The binder covers a largely helical surface on a bacterial TetR/AcrR family transcriptional regulator, where aromatic and aliphatic side chains lie among polar groups and several arginines. It is a 73-residue minibinder that meets this surface mainly through its second and third helices.

Target sequence: MEDMKMPRREREKLRQRKEMLAAALGLFSEKGYHNVSMQEIAQKAEFAIGTLYKFFKNKEDLYKALMLEQADRFHDKLTKAIKEPDDEIEKLRNYARAKGELFRANVSMIRLYFAETRGASFNVMAGLDSEIRERYSRFLQTLASVFERGIRRKRFKKIADPYYLAIALDSLTNAFLFLWVEAPERHPYPEDPETILDILFKGLVEP

Starting binder sequence: MTAEERFQETYEEARERLDELAGSDDGPFFKRLFEEFSYNYNFVEDDGDDSPEAVRLFIAILEAFLEKVKQKN

Here is the predicted structure of the unmutated complex.
């Protein structure tokens, strides 16, 4: 027996909210944060502007909601990729592969996310960092669990805390992806996950 | 030598290597890796103390990268 479903009105509000955020993502990715108005978002999403304001207090509130939704979506997809294989090495390979595929499919959103988290052009909300930090830390714990299990099963040497091994792997993949986003012809993202893993593992993992 | 002294020596060596790599094919990658690791480390370490394990890991990454550069030359 399924758990009790959310009421119809609440499901409809969730659909409307997702439509508003999808329209906003398209506009922000195309024109940048400062060049998009709430009126434009309402028009693209096909809602009256008054309806849009029932969901979001202002453009900054909407932008925050969008960034958190996208972070959740990305981490959920990466978490599923990590959990799908059973072998620890295959989990890390699948993570690196899935991350590349996810970035390729979402280049505009990736550029927008980096402008907020790594860029200096605008930091829309002081509180956004803490909420993104919580999500990132939770994702890092998932990735760290692969290293922890591999160390426990003597597949990996314990050269550092599994949490910091997860940070290292995530940083390596990010470095490749950010350069690829900037100049895809000059800095291709490796098709073979081993290229990335070799930097971390050839000096650090049992033969 | 203390962990802090080892960190400073390796950090200064990495800075020197970054200067040497400026304009090379590996320079943009190394610079980006350094920025990403620093961002992620500081992002999750929200206090005034550096973690000795994080410092040791960062040093290991820099040394592996430096060895890879030496092998290419």
């Amino acid at each position: 027996m399924e758990d009790m479903k959310m009421p119809r009105r609440e499901r409809e509000k969730l659909r409307q909210r997702k439509e508003m955020l999808a329209a906003a993502l398209g506009l922000f990715s195309e024109k940048g944060y400062h060049n998009v108005s709430m009126q434009e978002i309402a028009q693209k999403a096909e809602f009256a502007i008054g309806t849009l304001y029932k969901f979001f207090k202002n453009k900054e509130d909407l932008y925050k909601a969008l960034m958190l939704e996208q972070a959740d979506r990305f981490h959920d997809k990466l978490t599923k990729a990590i959990k799908e294989p059973d072998d620890e090495i295959e989990k890390l390979r699948n993570y690196a592969r899935a991350k590349g595929e996810l970035f390729r499919a979402n280049v505009s959103m990736i550029r927008l996310y980096f402008a907020e988290t790594r860029g200096a052009s605008f930091n829309v909300m002081a509180g956004l960092d803490s909420e993104i930090r919580e999500r990132y830390s939770r994702f890092l714990q998932t990735l760290a669990s692969v290293f922890e299990r591999g160390i426990r099963r003597k597949r990996f040497k314990k050269i550092a805390d599994p949490y910091y091994l997860a940070i290292a792997l995530d940083s390596l993949t990010n470095a490749f992806l950010f350069l690829w986003v900037e100049a895809p012809e000059r800095h291709p993202y490796p098709e073979d996950p081993e290229t990335i893993l070799d930097i971390l593992f050839k000096g650090l993992v049992e033969p | 030598m203390t962990a802090e002294e080892r960190f400073q020596e390796t950090y200064e060596e990495a800075r020197e290597r970054l200067d040497e790599l400026a304009g090379s094919d590996d320079g943009p990658f190394f610079k980006r890796l350094f920025e990403e690791f620093s961002y992620n480390y500081n992002f999750v370490e929200d206090d005034g103390d550096d973690s000795p394990e994080a410092v040791r890991l960062f040093i290991a990454i820099l040394e592996a990268f430096l060895e890879k550069v030496k092998q290419k030359n």

All structures and binding effects described here are computed predictions, not measurements. Each variant is made from, and compared with, the best design so far. Mutations are always in the binder, and residues numbered above 100 always belong to the target.

## Positions 33 and 40

Leucine 33 to aspartate and asparagine 40 to tyrosine together greatly reduce predicted binding. In the starting design, Leu33 of helix 2 rests on the target's Ser171, Leu172 and Ala175, while Asn40 hydrogen-bonds to Arg118, Tyr136 and Ser171. The variant cannot be placed reliably on the target. A buried charge at 33 or crowding at 40 could be responsible, and both mutations are discarded.

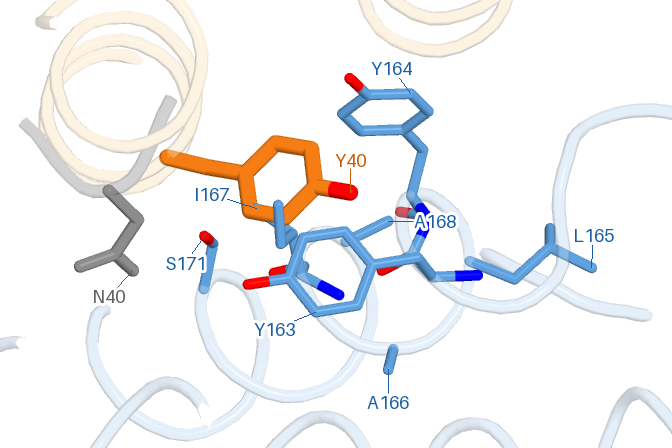
Asparagine 40 to tyrosine, laid onto the earlier pose near Ile167, Ala168 and Ser171, with the old side chain gray, the new one orange and target residues blue. The close-ups each come from a single predicted structure, whose polar contacts are dashed; the description keeps to bonds found in a majority of the models.

## Positions 52 and 54

When proline 52 to valine and alanine 54 to leucine are introduced, modelled binding improves. Neither residue at 52 touches the target consistently. Further along helix 3, Ala54 reaches only Tyr164, whereas leucine also covers Ile167, and the binder's Asp50 gains a hydrogen bond to Tyr164. Fuller hydrophobic packing is a plausible cause, although the two mutations are not separated. Both are kept.

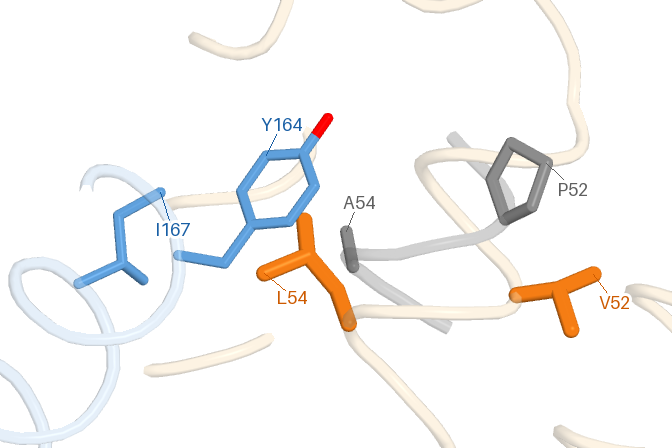
Alanine 54 to leucine and proline 52 to valine, shown with Tyr164 and Ile167.

## Positions 36 and 40

The prediction for glutamate 36 to aspartate with asparagine 40 to serine is a loss of binding. Glu36 forms a salt bridge with the target's Arg118 and a hydrogen bond with Asn174. Aspartate loses both, contacting Ser121, Asn123 and Ser171 instead, while Ser40 gives up its predecessor's hydrogen bonds. These shorter helix 2 side chains may lack the necessary reach, and neither is retained.

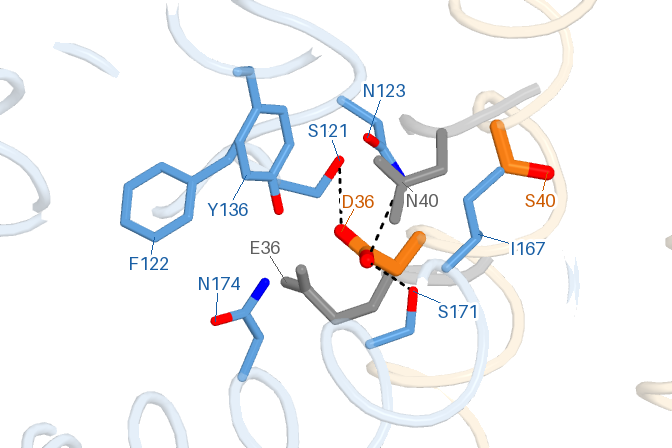
Glutamate 36 to aspartate and asparagine 40 to serine, with Ser121, Tyr136, Ser171 and Asn174.

## Position 37

Given phenylalanine 37 to serine, binding is expected to be greatly diminished. The ring of Phe37 extends from helix 2 onto the target's Ala168 and Ser171, and without it no dependable arrangement of the complex emerges. Such small target residues probably leave a space that needs a bulky partner. Phenylalanine stays.

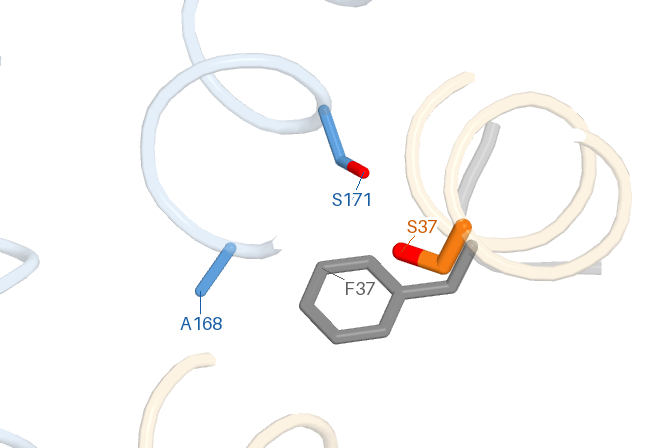
Phenylalanine 37 to serine beside Ala168 and Ser171.

## Positions 43, 45 and 72

Carrying phenylalanine 43 to leucine, glutamate 45 to phenylalanine and lysine 72 to arginine, the binder is predicted to bind less well. Leu43 preserves packing against Arg133 and Tyr136 and adds a backbone hydrogen bond to Arg133. Phe45, in the loop after helix 2, newly reaches Tyr163, Tyr164 and Ile167, while position 72 has no lasting contact. Meanwhile the binder's Asn40 loses Ile167 and Val44 loses Tyr164, so the new ring may displace existing packing. No single mutation can be blamed, and the set is dropped.

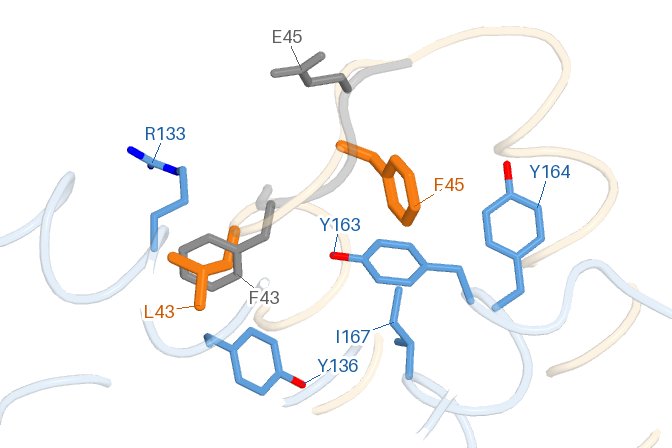
Phenylalanine 43 to leucine and glutamate 45 to phenylalanine, with Arg133, Tyr136, Tyr163, Tyr164 and Ile167.

## Position 44

The computed effect of valine 44 to leucine is improved binding. This loop position lies against the target's Tyr164 with either side chain, so its own contacts do not explain the gain. Elsewhere, Leu57 and Ala64 of helix 3 reach Leu204 and Gly203 respectively, while Arg32 leaves Leu179, suggesting a small adjustment in how the binder sits. Leu44 is carried forward.

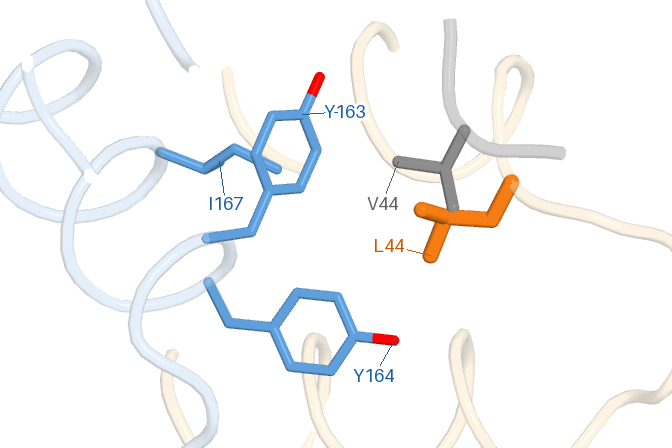
Valine 44 to leucine near Tyr163, Tyr164 and Ile167.

## Position 54

When leucine 54 to lysine is introduced, predicted binding weakens sharply. Lysine still lies against the target's Tyr164 but loses Ile167, and the contacts just gained with Gly203 and Leu204 disappear. Its flexible, charged side chain seems a poor substitute for branched hydrocarbon on this nonpolar patch. Leucine is retained.

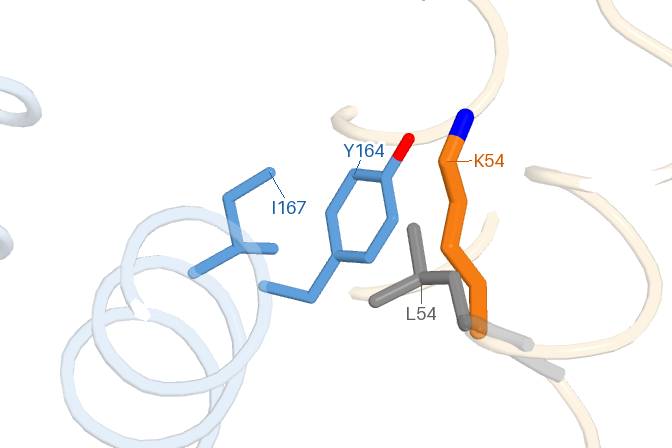
Leucine 54 to lysine beside Tyr164 and Ile167.

## Positions 39 and 64

For tyrosine 39 to phenylalanine with alanine 64 to proline, the prediction is a gain in binding. By this stage Tyr39 of helix 2 only grazes Arg133 and Tyr136, whereas phenylalanine settles against Thr117, Arg118 and Tyr136. Removing the hydroxyl may let the ring sit closer. Pro64 loses alanine's contact with Gly203, though an indirect contribution through the shape of helix 3 remains possible. Both mutations join the best design so far.

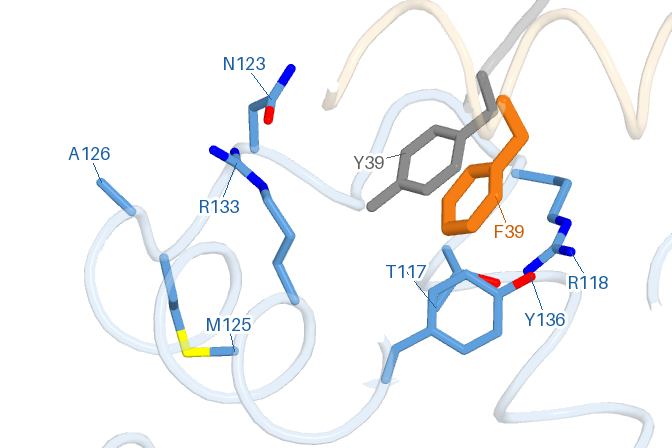
Tyrosine 39 to phenylalanine among Thr117, Arg118, Arg133 and Tyr136.

## Position 40

Given asparagine 40 to alanine, binding is expected to be essentially unaltered. The hydrogen bond to the target's Tyr136 disappears and only a glancing contact with Ile167 remains, while the binder's Leu44, Leu57 and Pro64 pick up contacts. The hydrogen bond thus appears dispensable here, perhaps because that packing compensates. With no clear gain, Asn40 stays.

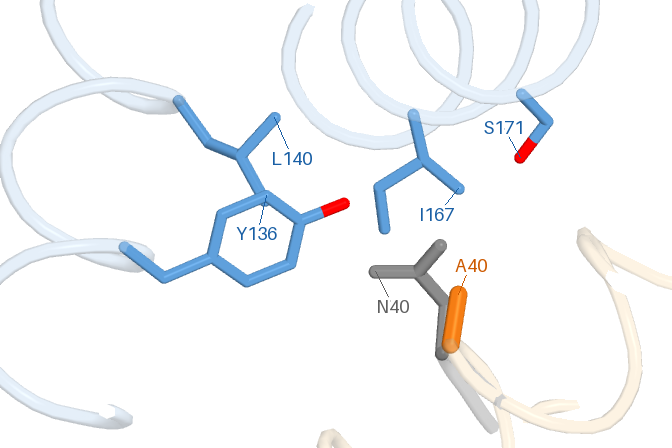
Asparagine 40 to alanine with Tyr136, Leu140, Ile167 and Ser171.

## Positions 32, 39 and 53

With arginine 32 to glutamate, phenylalanine 39 to methionine and glutamate 53 to lysine, the binder is predicted to perform much like the best design so far. Glu32 replaces a like-charge approach to the target's Arg118 with a salt bridge. Met39, however, keeps Thr117 while losing Arg118 and Tyr136, and position 53 rests on Tyr164 with either charge. Better electrostatics and poorer packing may cancel. None of the mutations is adopted.

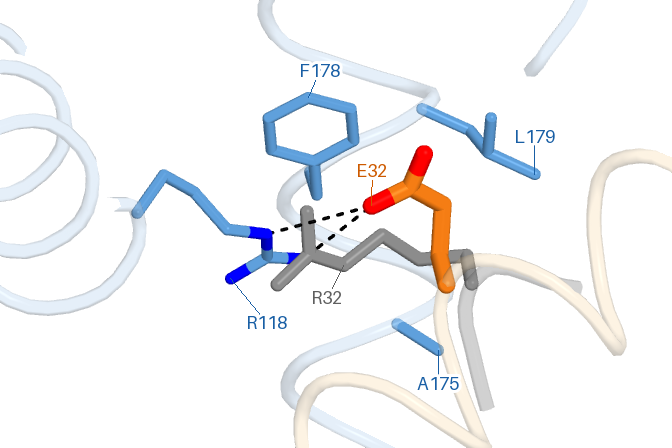
Arginine 32 to glutamate with Arg118, Ala175, Phe178 and Leu179.

## Positions 50 and 61

The modelled effect of aspartate 50 to isoleucine with isoleucine 61 to tyrosine, both in helix 3, is much weaker binding. Ile50 touches the target's Tyr164 but cannot hydrogen-bond to it as aspartate does. Tyr61 extends beyond isoleucine's partner, Leu200, to Ala168, Leu172 and Ile199. Despite this broader contact, the large ring may crowd the site or bury its hydroxyl unfavorably. Either mutation could contribute, and both are rejected.

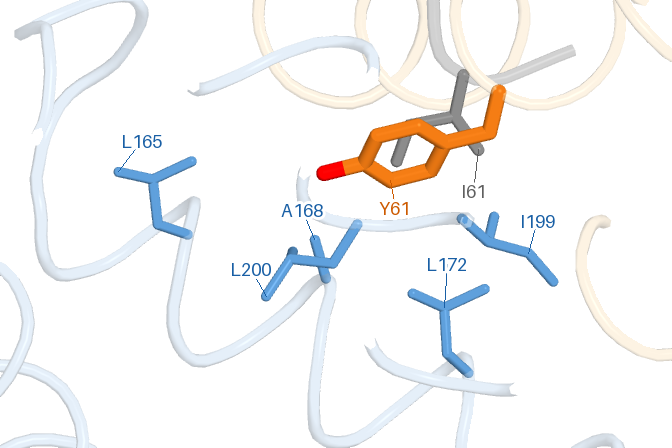
Isoleucine 61 to tyrosine among Ala168, Leu172, Ile199 and Leu200.

## Positions 33 and 36

When leucine 33 to methionine and glutamate 36 to lysine are introduced, computed binding falls steeply. Met33 keeps the target's Ser171 and Leu172 but loses Ala175. Lys36 breaks the salt bridge and brings a positive charge to the neighborhood of Arg118. That reversal is a likely cause, consistent with the earlier loss involving Asp36, although neither variant isolates this position. Leu33 and Glu36 remain.

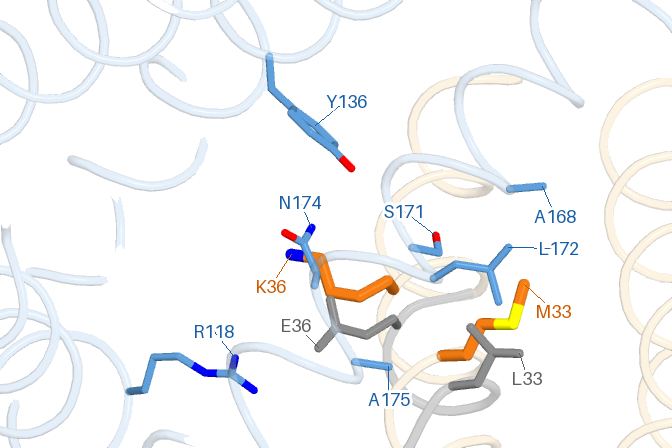
Glutamate 36 to lysine and leucine 33 to methionine, with Arg118, Ser171, Leu172, Asn174 and Ala175.

## Positions 29 and 37

Phenylalanine 29 to leucine with phenylalanine 37 to tyrosine gives a predicted loss of binding. Phe29, early in helix 2, spans the target's Leu172, Ala175, Phe176, Leu179 and Ile199, and leucine falls short of Leu172 and Ile199. Tyr37 retains Ala168 and Ser171 but adds a polar hydroxyl. Incomplete coverage of the hydrophobic patch, the hydroxyl, or both may account for the result. Both phenylalanines are preserved.

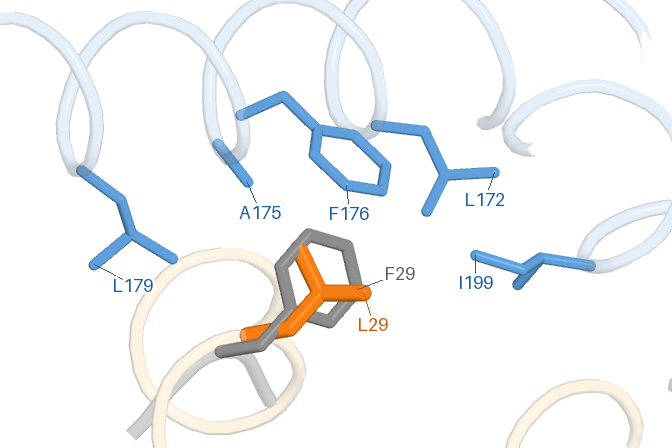
Phenylalanine 29 to leucine against Leu172, Ala175, Phe176, Leu179 and Ile199.

## Position 37 revisited

Given phenylalanine 37 to serine in the current background, binding is again expected to be far weaker. This time the complex can be modelled: serine loses the target's Ala168 and only brushes Ser171, while the binder's Phe39 slips off Tyr136. The intervening improvements apparently cannot make up for the missing ring, and the mutation is discarded.

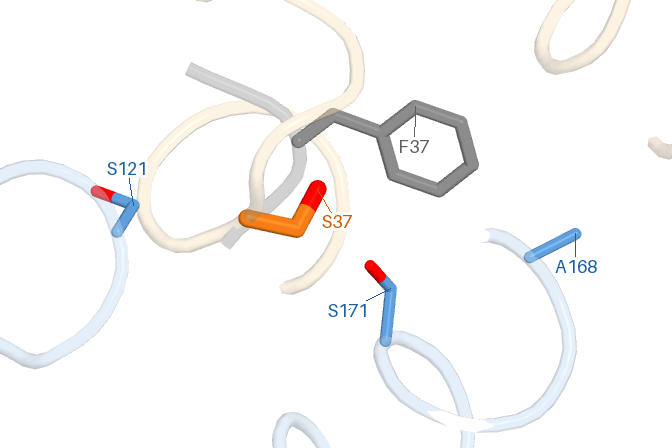
Phenylalanine 37 to serine with Ser121, Ala168 and Ser171.

## Positions 28, 31 and 43

Carrying proline 28 to glutamate, lysine 31 to glutamine and phenylalanine 43 to leucine, the binder is predicted to bind better. Pro28 hardly reaches Leu179, whereas glutamate lies against it, forms a salt bridge with Arg186 and hydrogen-bonds to His187. Position 31 has no persistent contact. At the other end of helix 2, Leu43 keeps Arg133, adding a backbone hydrogen bond to it and packing on Tyr136. Both ends may contribute, but Leu43 also appeared in a weaker variant, so its own value is uncertain. All three are kept.

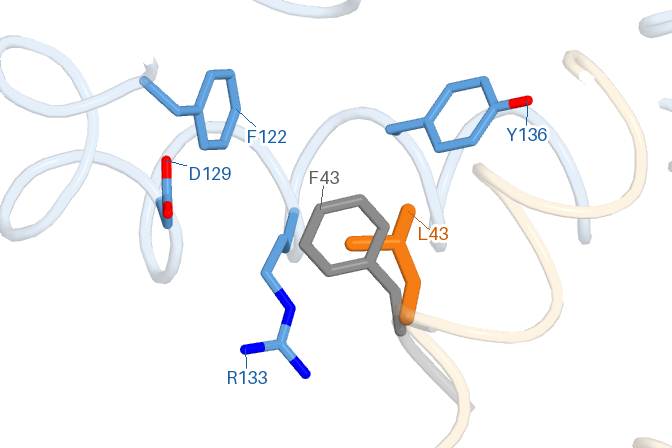
Phenylalanine 43 to leucine near Phe122, Asp129, Arg133 and Tyr136.

## Position 50

Aspartate 50 to glutamate leaves predicted binding about the same. The longer side chain still rests on the target's Tyr164 but no longer hydrogen-bonds to it. That bond therefore seems inessential, at least when the charge is preserved, and its loss alone is unlikely to explain the steep fall with Ile50 and Tyr61. Asp50 stays.

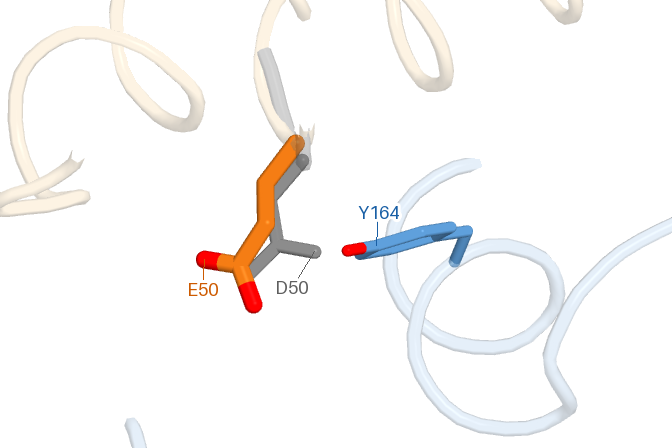
Aspartate 50 to glutamate beside Tyr164.

## What the target favors

The best design overall carries Glu28, Gln31, Phe39, Leu43, Leu44, Val52, Leu54 and Pro64. It is predicted to bind far better than the starting design, through a confidently modelled interface.

Final binder sequence: MTAEERFQETYEEARERLDELAGSDDGEFFQRLFEEFSFNYNLLEDDGDDSVELVRLFIAILEPFLEKVKQKN

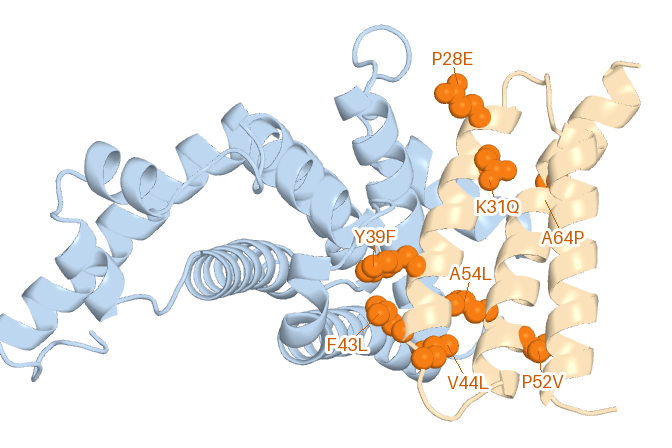
The final complex, with the target pale blue, the binder pale orange and side chains that differ from the start as orange spheres.

The predictions favor a hydrophobic center, with the best single-mutation evidence for a large ring at binder position 37, over Ala168 and Ser171, and for leucine at 44 and 54, around Tyr164 and Ile167. Combined mutations also support Phe29 and Leu33 on the patch around Leu172 and Ala175, and Phe39 against Thr117, Arg118 and Tyr136. Leu43 and Leu57 extend this packing in the final model.

Around that center, the favored designs meet target arginines with glutamates: Glu36 with Arg118, Glu28 with Arg186 and Glu45 with Arg133. The hydrogen bonds from binder positions 40 and 50 appear less important, since alanine and glutamate, respectively, are tolerated there.

The predictions most clearly disfavor serine at 37 and lysine at 54. With less certainty, they argue against charge at 33, a shortened or positive side chain at 36, and new aromatic rings at 40, 45 or 61, even where such a ring touches more of the target.